The target is a GNAT family N-acetyltransferase from Actinomycetes: MEEQIWRLRRGGEVIGEIRVDSGDFPWLSGRFAARAGYAAVEPLFAEELALLEVIESGEEIDHDAWEAAYARIADEMELVAPDGRPVAGFLLHISGPDAWFRWSDVPSTEG

The starting design was an antibody Fv: VH: QITLKESGPTLVKPTQTLTLTCTVSGFDSLEYIDHWIRQPPGKALEWLGVISFRDKIKYNAAFMSRLTITKDNSKNQVVLTMNNMDPVDTATYYCARWELEGPFNMYWGQGTLVTVSS VL: DIQMTQSPSSLSASVGDRVTITCKASQDIGYKLAWYQQKPGKAPKLLIYDGDKRHTGVPDRFSGSGYGTDFTFTISSLQPEDIATYFCQQDKRVPLTFGQGTKLEIK

Co-folded model of the target and the binder:
């Protein structure tokens, strides 16, 4: 039985933890436990997810708005693997006590 | 270098169910929306529906009673199922991927012609 | 649904000519308009997106303009390899809709 705890980090501070409890490759899912500091970024995750839901509904497709919103998350925060290494890229959604994410430890060909 | 390839039967009898599989290779997108689109011979393209990387589905209302779109992430596959085929459904069927990362980018499969006749 | 009306339905031009195709949306779609080239038996190839932006690798002779409901696609100097059908597509909202196409032939 292997416990996977992923950590959300901002400015060197761990602001939340994800206890992974399920997966549907390439996505991992789990429970999100907020720490001090998460409240300051919670609106970013809410905004990003709301914009993505509008895109997926097809009622007002605005990819630029969603990409800008997600860039703020990616620029300010790191996702840290259970072994303590930050991943090179990630897409993380948080809604209340739930989190789901995917990640890459290989830099993109553009970088 | 992303490649999409449609596979499935090329001849279907009226009333049968069509199942087409789109296999995506050569790319590891984090976020995307996959489309099924068809083109009857000599006619305009018709959008059938989408499935997103988060399993959110939207169908064209004109076809939604007959359509099911599913995916298998472990195989990088998107599957179109269309019930009760009729000769008017003869068309080239395409899958396409809209990548959400970066600027607008839509990749198309080569297409597969499906003929519906007795 | 947003209807896309394209004109002309066909045209014939000589190598070196300037070719212009128009597309009109039934509703305001902002800049959310793409132009595709399709050769017989082939998948569509994206040329222009967001009304006026050339897709990677597309020659400079292809251009687009417009905003809102009225869009124009131009080939500045027609080449023999440009024989194809050209069509517009709106991606402002689902269902995604396509122009009926313009069949371009070389005289």
């Amino acid at each position: 039985m292997e416990e996977q705890i992923w950590r959300l980090r901002r400015g060197g501070e761990v602001i939340g933890e994800i206890r992974v409890d399920s997966g549907d490759f390439p996505w991992l899912s789990g429970r999100f436990a907020a720490r001090a500091g998460y409240a300051a970024v919670e609106p970013l995750f809410a905004e990003e997810l709301a914009l993505l839901e509008v895109i997926e509904s097809g009622e007002e497709i605005d990819h630029d708005a969603w990409e800008a919103a997600y860039a703020r998350i990616a620029d300010e925060m790191e996702l840290v693997a259970p072994d303590g290494r930050p991943v090179a890229g990630f897409l993380l959604h948080i809604s209340g006590p739930d989190a789901w994410f995917r990640w890459s430890d290989v830099p993109s060909t553009e970088g | 270098q992303i490649t999409l390839k449609e596979s499935g039967p090329t001849l279907v009898k009226p009333t049968q169910t069509l199942t087409l599989t789109c296999t995506v290779s050569g790319f590891d997108s984090l976020e995307y929306i996959d489309h099924w689109i068809r083109q009857p011979p000599g006619k305009a393209l018709e959008w059938l529906g989408v499935i997103s990387f988060r399993d959110k589905i939207k169908y064209n209302a004109a076809f939604m009673s007959r359509l099911t779109i599913t995916k298998d992430n472990s195989k990088n596959q998107v599957v179109l199922t269309m019930n009760n085929m009729d000769p008017v459904d003869t068309a080239t069927y395409y899958c396409a991927r809209w990548e959400l990362e970066g600027p607008f980018n839509m990749y198309w499969g080569q297409g597969t012609l499906v003929t519906v006749s007795s | 649904d947003i209807q896309m009306t394209q004109s002309p339905s066909s045209l014939s031009a000589s190598v070196g000519d300037r070719v212009t195709i128009t597309c009109k949306a039934s509703q305001d779609i902002g800049y959310k308009l793409a132009w595709y080239q399709q050769k017989p038996g082939k998948a569509p190839k994206l040329l222009i997106y967001d009304g006026d932006k050339r897709h990677t690798g597309v020659p400079d002779r292809f251009s687009g303009s417009g905003y809102g409901t009225d869009f124009t696609f131009t080939i500045s100097s027609l080449q023999p390899e440009d024989i194809a059908t050209y069509f517009c597509q709106q991606d402002k909202r689902v269902p995604l809709t396509f122009g009926q196409g313009t069949k371009l032939e070389i005289k």

The site centred on the target's helix and loop residues from Leu52 to Trp66, a stretch rich in acidic side chains, and on nearby strand residues including Trp27, Phe90, Leu91 and Arg102. Below, H: marks the binder's heavy chain, L: marks its light chain, and residue numbers without a prefix belong to the target. Numbering is sequential along each chain and follows no antibody scheme. All structures and effects on binding were computed, not measured.

## Variant 1: H:Lys58 and L:Lys92

H:Lys58 to Tyr was combined with L:Lys92 to Tyr. H:Lys58, in CDR-H2, only grazed Ser57, whereas L:Lys92, in CDR-L3, formed a salt bridge with Glu60 and a backbone hydrogen bond with Ile61.

Predicted binding was reduced, and the starting design remained the parent sequence, the best so far and the basis for the next variant. The complex could not be modelled with confidence. Tyrosine cannot pair its way into a salt bridge with Glu60, which is a plausible cost, but either replacement could have been responsible.

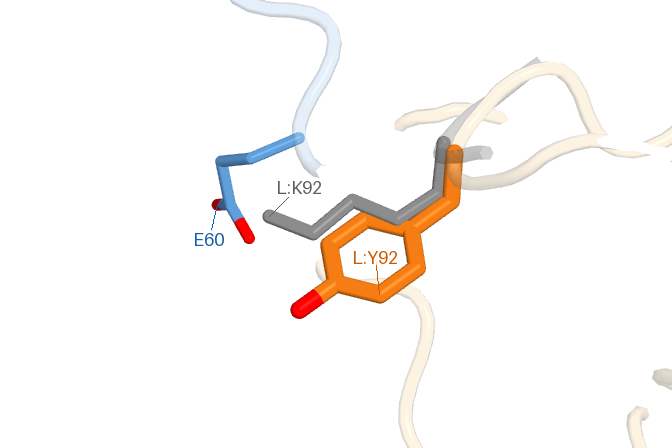
L:Lys92 to Tyr near Glu60, laid onto the parent's pose, with the old side chain gray, the new one orange and the target blue. Dashes in these pictures mark polar contacts in a single prediction; the description keeps to bonds found in a majority of the models.

## Variant 2: H:Leu100

The single replacement was H:Leu100 to Val, in CDR-H3. The leucine lay against His63 and Trp66, and its backbone hydrogen-bonded to His63.

By the model, this variant was less likely to bind, and it was dropped. No reliable pose emerged. Valine is shorter and branches next to the backbone, so it may have reached the aromatic rings poorly or altered the loop's shape.

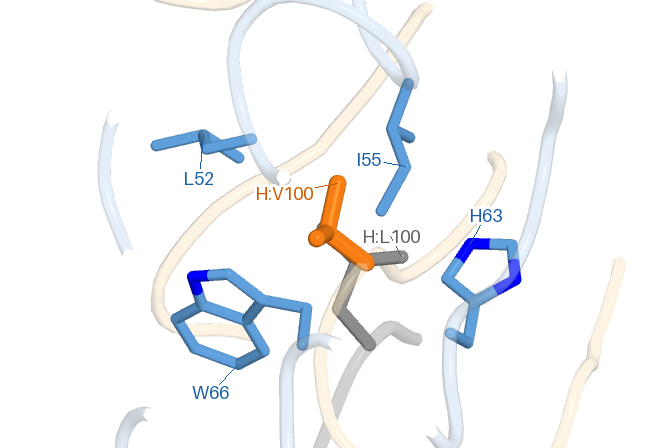
H:Leu100 to Val, with target Leu52, Ile55, His63 and Trp66.

## Variant 3: H:Tyr32 and L:Arg93

This variant paired H:Tyr32 to Arg, in CDR-H1, with L:Arg93 to Pro, in CDR-L3. The tyrosine had brushed Arg102, and L:Arg93 had rested against Glu59.

It was expected to be a weaker binder, so the parent sequence stood. Its placement was uncertain, but both replacements carried a chemical risk: one put a positive charge near Arg102, and the other removed one beside an acidic loop while constraining the backbone.

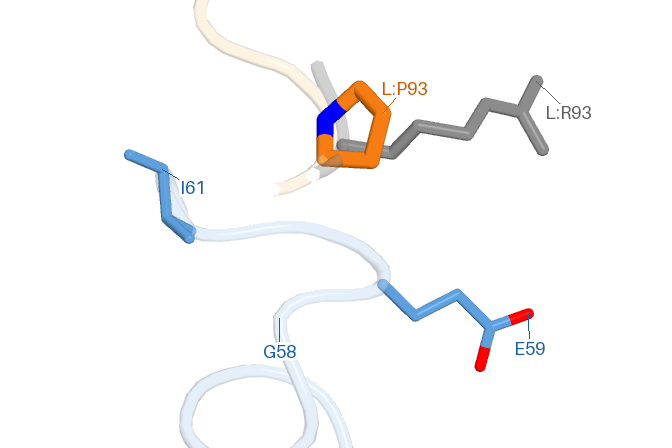
L:Arg93 to Pro beside target Gly58, Glu59 and Ile61.

## Variant 4: H:Ser52 and L:Lys32

H:Ser52 to Gly came with L:Lys32 to Glu. The CDR-H2 serine hydrogen-bonded to Glu56, while the CDR-L1 lysine made only marginal contact with Ile61.

The pair reduced predicted binding and was not kept. Without a trustworthy structure, the reasons are inferred from chemistry. Glycine has no hydroxyl to offer Glu56, and the new glutamate may have been repelled by Glu60 and Asp62.

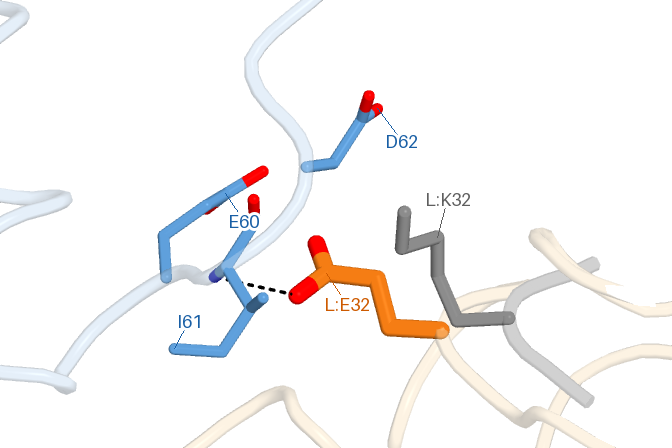
L:Lys32 to Glu, with target Glu60, Ile61 and Asp62.

## Variant 5: H:Ser29 and H:Arg54

The replacements were H:Ser29 to Asp and H:Arg54 to Trp. The serine's backbone, in CDR-H1, hydrogen-bonded to Arg102. The arginine, in CDR-H2, lay along Leu52 and formed a salt bridge with Glu56.

The model rated the variant less likely to bind, and the parent sequence was retained. The new contacts could not be established. Losing the charge pair with Glu56 or fitting in a bulky ring may have hurt, although the aspartate's part was not tested separately.

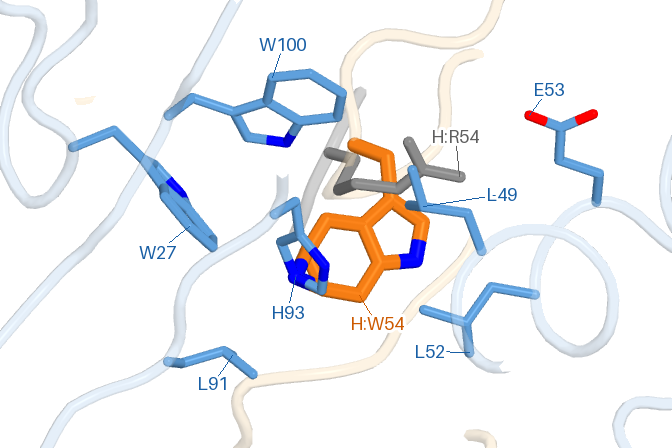
H:Arg54 to Trp among target residues including Trp27, Leu52 and Glu53.

## Variant 6: H:Glu101

H:Glu101 to Arg reversed the charge of a CDR-H3 residue that had no consistent contact with the target.

Predicted binding improved, and this variant became the parent sequence. The arginine settled against Trp66 and Tyr70 and formed a salt bridge with Glu67, while H:Phe53 lost contact with Leu91. Arginine's long chain and flat, charged tip probably suited a helix face that presents aromatic rings beside a carboxylate.

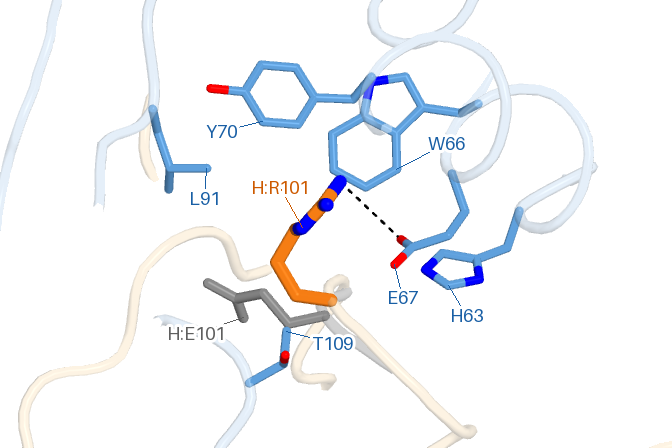
H:Glu101 to Arg, with target residues including Trp66, Glu67 and Tyr70.

## Variant 7: H:Lys58 and H:Trp98

H:Lys58 to Thr was made together with H:Trp98 to Met. The lysine skimmed Glu56 and Ser57, and the CDR-H3 tryptophan covered Ile55, Ile61 and His63.

The result was expected to be a weaker binder than the new parent sequence and was set aside. Threonine gained a hydrogen bond to the backbone of Glu56, but methionine held no steady contact. The cost could have come from the lost packing, the lost positive charge, or both.

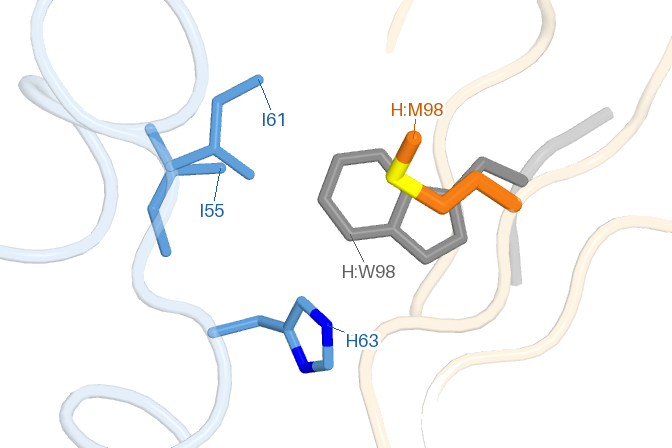
H:Trp98 to Met, with target Ile55, Ile61 and His63.

## Variant 8: H:Trp98

Here H:Trp98 to Met was made alone, again removing the ring that lay over Ile55, Ile61 and His63.

Predicted binding was essentially unchanged, and the parent sequence kept its tryptophan. Methionine only just reached Ile61. Elsewhere, gains may have balanced losses: H:Phe53 regained Leu91, for example, while H:Glu31 lost a hydrogen bond to His93. This suggests that the decline in variant 7 involved H:Lys58 to Thr, by itself or in combination.

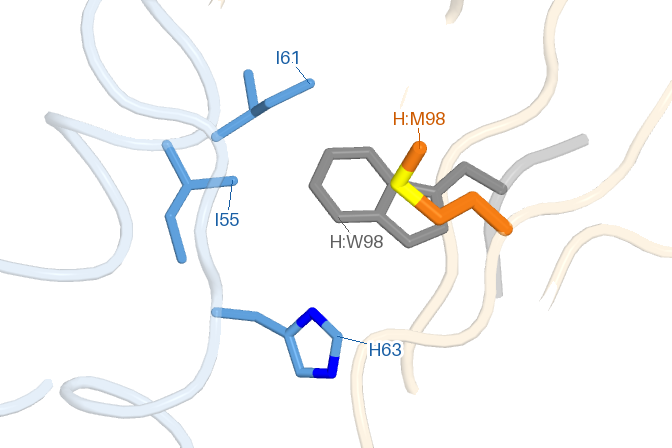
H:Trp98 to Met as a lone replacement, near target Ile55, Ile61 and His63.

## Variant 9: H:Leu30 and H:Arg54

H:Leu30 to Glu was paired with H:Arg54 to His. The CDR-H1 leucine sat against Leu91 and Arg102, with a backbone hydrogen bond to the latter. The arginine touched Leu52 and bridged to Glu56.

Predicted binding was sharply reduced, and neither replacement was kept. The model gave no dependable pose. A charge at a largely hydrophobic contact and the likely loss of a salt bridge, since histidine is mostly neutral, could each have contributed.

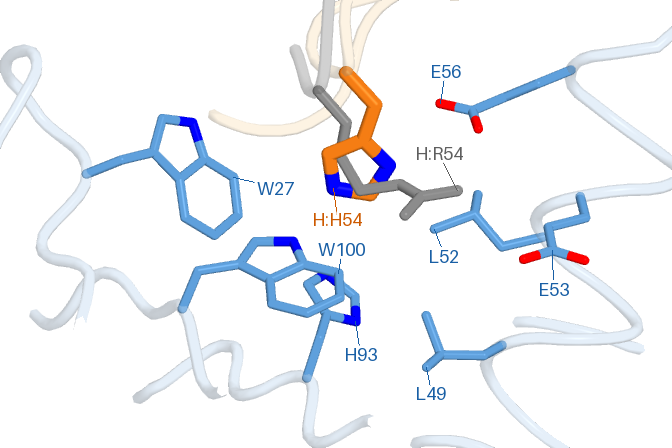
H:Arg54 to His, with target residues including Trp27, Leu52 and Glu56.

## Variant 10: H:Asp28 and L:Val94

This variant carried H:Asp28 to Gln and L:Val94 to Tyr. The CDR-H1 aspartate had scarcely touched Arg102. The CDR-L3 valine contacted Gly58, and their backbones shared a hydrogen bond.

By the model it was more likely to bind, and both replacements entered the parent sequence. Glutamine leaned on Pro26, while tyrosine kept the backbone bond and spread across Ser57, Gly58 and Ile61. Broader coverage of these loops probably helped, though the two contributions were not separated.

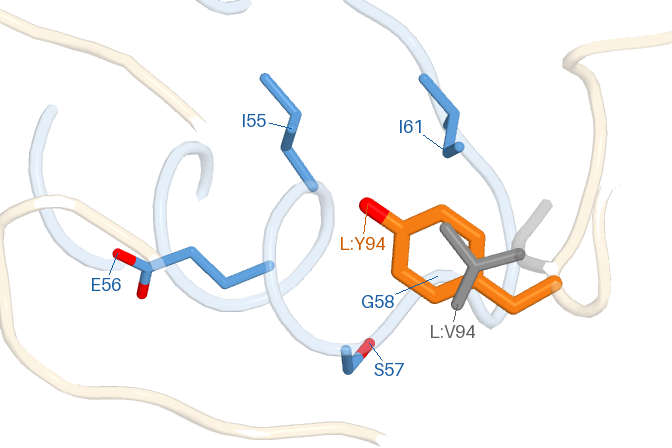
L:Val94 to Tyr, with target residues including Ser57, Gly58 and Ile61.

## Variant 11: H:Arg101 and L:Tyr94

H:Arg101 to Glu and L:Tyr94 to Val restored two starting residues. The arginine had engaged Trp66, Glu67 and Tyr70, and the tyrosine Ser57, Gly58 and Ile61.

A much weaker binder was expected, so the parent sequence stayed. Glutamate made only glancing contact with His63, Glu67 and Thr109, and valine held only Gly58. Thinner packing at both positions and the missing salt bridge apparently outweighed small gains at H:Leu30 and H:Phe53.

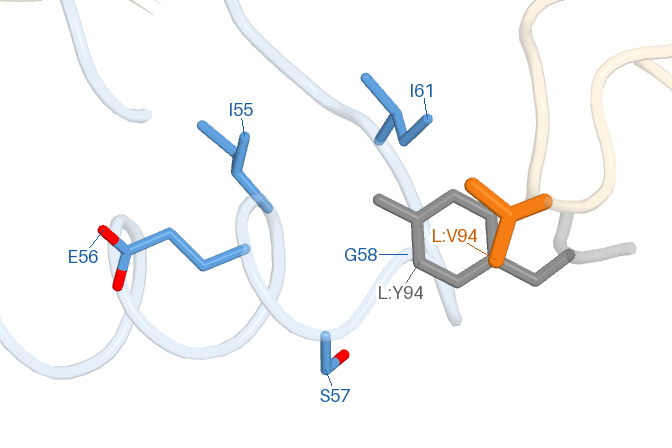
L:Tyr94 to Val, with target residues including Ser57, Gly58 and Ile61.

## Variant 12: H:Leu100 and L:Tyr31

H:Leu100 to Asn accompanied L:Tyr31 to Asn. The leucine touched Trp66 and bonded to His63 through its backbone, and the CDR-L1 tyrosine hydrogen-bonded to Asp64.

Predicted binding stayed about the same, and the variant was not adopted. The pose shifted, with H:Asn100 hydrogen-bonding to Glu67 and L:Asn31 finding no lasting partner. H:Leu30 gained Gly89, Phe90 and Trp103, while H:Ser52 let go of Glu56 and H:Phe53 of Leu52. The binder seemed to have traded one set of contacts for a comparable one.

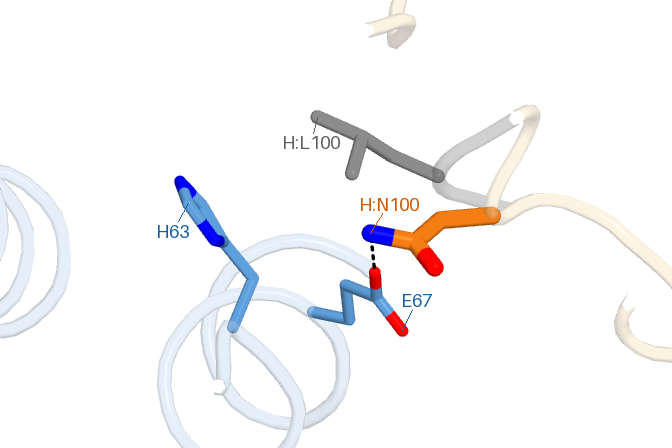
H:Leu100 to Asn near target His63 and Glu67, with the parent laid onto the new pose.

## Variant 13: H:Trp98 and H:Arg101

H:Trp98 to Met was combined with H:Arg101 to Glu. The tryptophan had covered Ile55, Ile61 and His63, and the arginine had met Trp66, Tyr70 and its charge partner Glu67.

The variant was less likely to bind, by the model, and was discarded. Methionine had no stable contact, and glutamate hardly reached Glu67. Because the methionine alone had been neutral in an earlier parent, losing the arginine was the likelier cause.

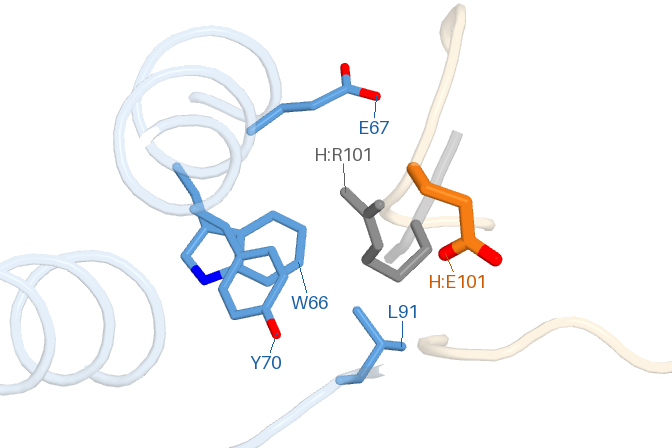
H:Arg101 to Glu, with target Trp66, Glu67, Tyr70 and Leu91.

## Variant 14: H:Glu31 and H:Arg101

H:Glu31 to Ala was combined with H:Arg101 to Glu. H:Glu31, in CDR-H1, lay against Trp27 and Trp66 and hydrogen-bonded to His93. The arginine contacted Trp66, Glu67 and Tyr70.

Predicted binding improved greatly, making this the parent sequence. Alanine kept the Trp66 contact, and H:Glu101 now hydrogen-bonded to Tyr70 and Ser108. H:Phe27 gained Val106 and H:Leu30 gained Gly89 and Phe90, although L:Tyr94 lost Ser57.

H:Arg101 to Glu had accompanied predicted losses in variants 11 and 13, so its setting evidently mattered. Removing a larger, charged side chain from between aromatic residues may have let the heavy chain seat more closely, giving H:Glu101 new partners. The alanine was never tested with H:Arg101, so the gain belongs to the pair.

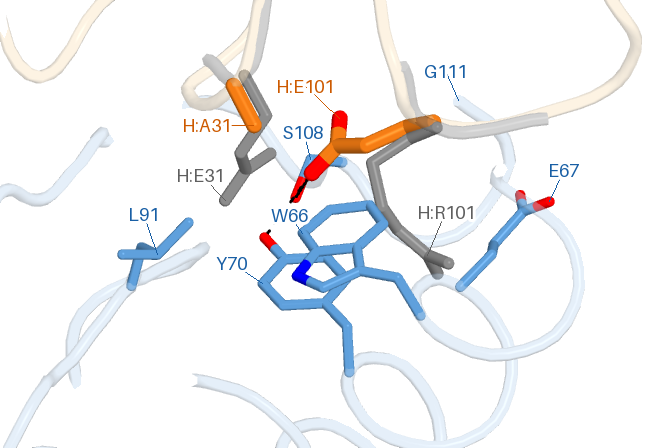
H:Arg101 to Glu and H:Glu31 to Ala near target Trp66, Tyr70, Leu91 and Ser108, with the parent laid onto the new pose.

## Variant 15: H:Leu30

H:Leu30 to Lys was the only replacement. The leucine was nestled among Gly89, Phe90, Arg102, Trp103 and Ser104, with its backbone bonded to Arg102.

The variant was expected to be a far weaker binder, and the leucine stayed. Lysine still touched Phe90, Leu91, Arg102 and Trp103, but the backbone bond disappeared, and H:Phe53, H:Arg54 and H:Trp98 all lost some packing. A positive charge was probably poorly accommodated in this snug spot beside Arg102.

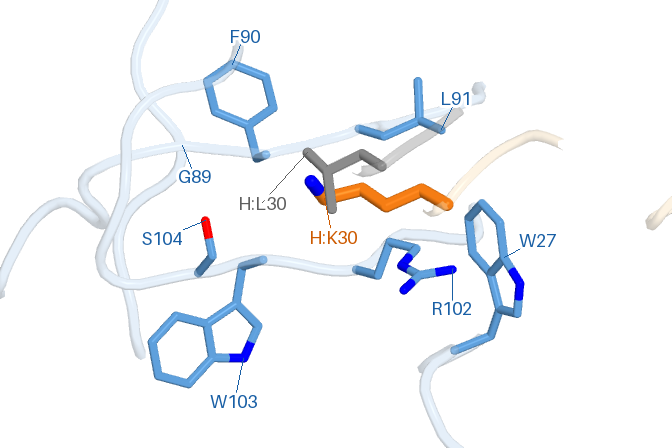
H:Leu30 to Lys, with target residues including Phe90, Leu91, Arg102 and Trp103.

## Variant 16: H:Leu30 and H:Tyr32

H:Leu30 to Asp came with H:Tyr32 to Glu. The leucine occupied the same strand patch around Phe90 and Trp103, while the tyrosine lightly touched Arg102.

Predicted binding was strongly reduced, leaving the parent sequence in place. H:Glu32 formed a salt bridge with Arg102, but H:Asp30 kept only faint contact with Leu91 and Arg102, and H:Asp55 came close to the like-charged Asp24. Together with variants 9 and 15, this suggests that the patch needed hydrophobic packing, for which a nearby salt bridge could not compensate.

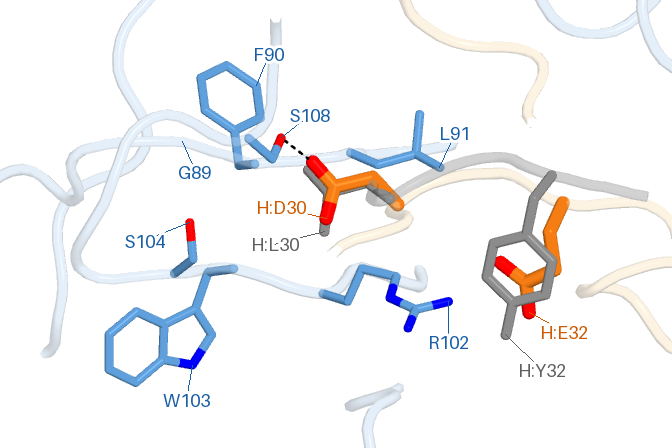
H:Leu30 to Asp and H:Tyr32 to Glu, with target residues including Phe90, Leu91 and Arg102.

## The resulting design and the target's preferences

Variant 14 was the best design overall: VH: QITLKESGPTLVKPTQTLTLTCTVSGFQSLAYIDHWIRQPPGKALEWLGVISFRDKIKYNAAFMSRLTITKDNSKNQVVLTMNNMDPVDTATYYCARWELEGPFNMYWGQGTLVTVSS VL: DIQMTQSPSSLSASVGDRVTITCKASQDIGYKLAWYQQKPGKAPKLLIYDGDKRHTGVPDRFSGSGYGTDFTFTISSLQPEDIATYFCQQDKRYPLTFGQGTKLEIK

It differed from the start by H:Asp28 to Gln, H:Glu31 to Ala and L:Val94 to Tyr. Its interface was modelled with confidence, and it was expected to be a much stronger binder than the starting design.

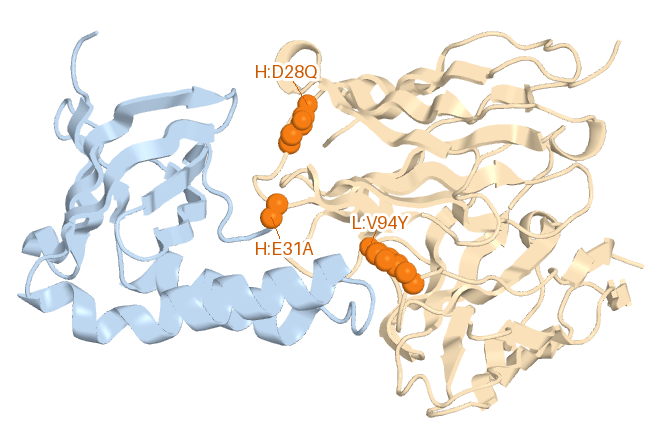
The whole final complex, with the target pale blue, the binder pale orange and the side chains that differ from the start as orange spheres.

The predictions most clearly favored a hydrophobic side chain at H:Leu30, against the strands bearing Phe90 and Arg102. Beside it they favored the small H:Ala31, paired with H:Glu101 bonding to Tyr70 and Ser108. While H:Glu31 was present, H:Arg101 did better. The aromatic L:Tyr94, over Gly58 and Ile61, was favored together with H:Gln28.

Along the acidic stretch, the favored design kept the hydroxyl of H:Ser52 and the positive charge of H:Arg54 at Glu56, and the positive L:Lys92 at Glu60, although the evidence for each came from paired replacements. H:Phe53 supplied aromatic packing on Trp27, Leu52 and Leu91 but was never varied. H:Trp98 tolerated methionine on its own, and H:Leu100 tolerated asparagine alongside L:Asn31, but not valine.

The predictions argued most strongly against charge of either sign in place of H:Leu30 and, more tentatively, against stripping positive residues from the loops that face the target's acidic stretch.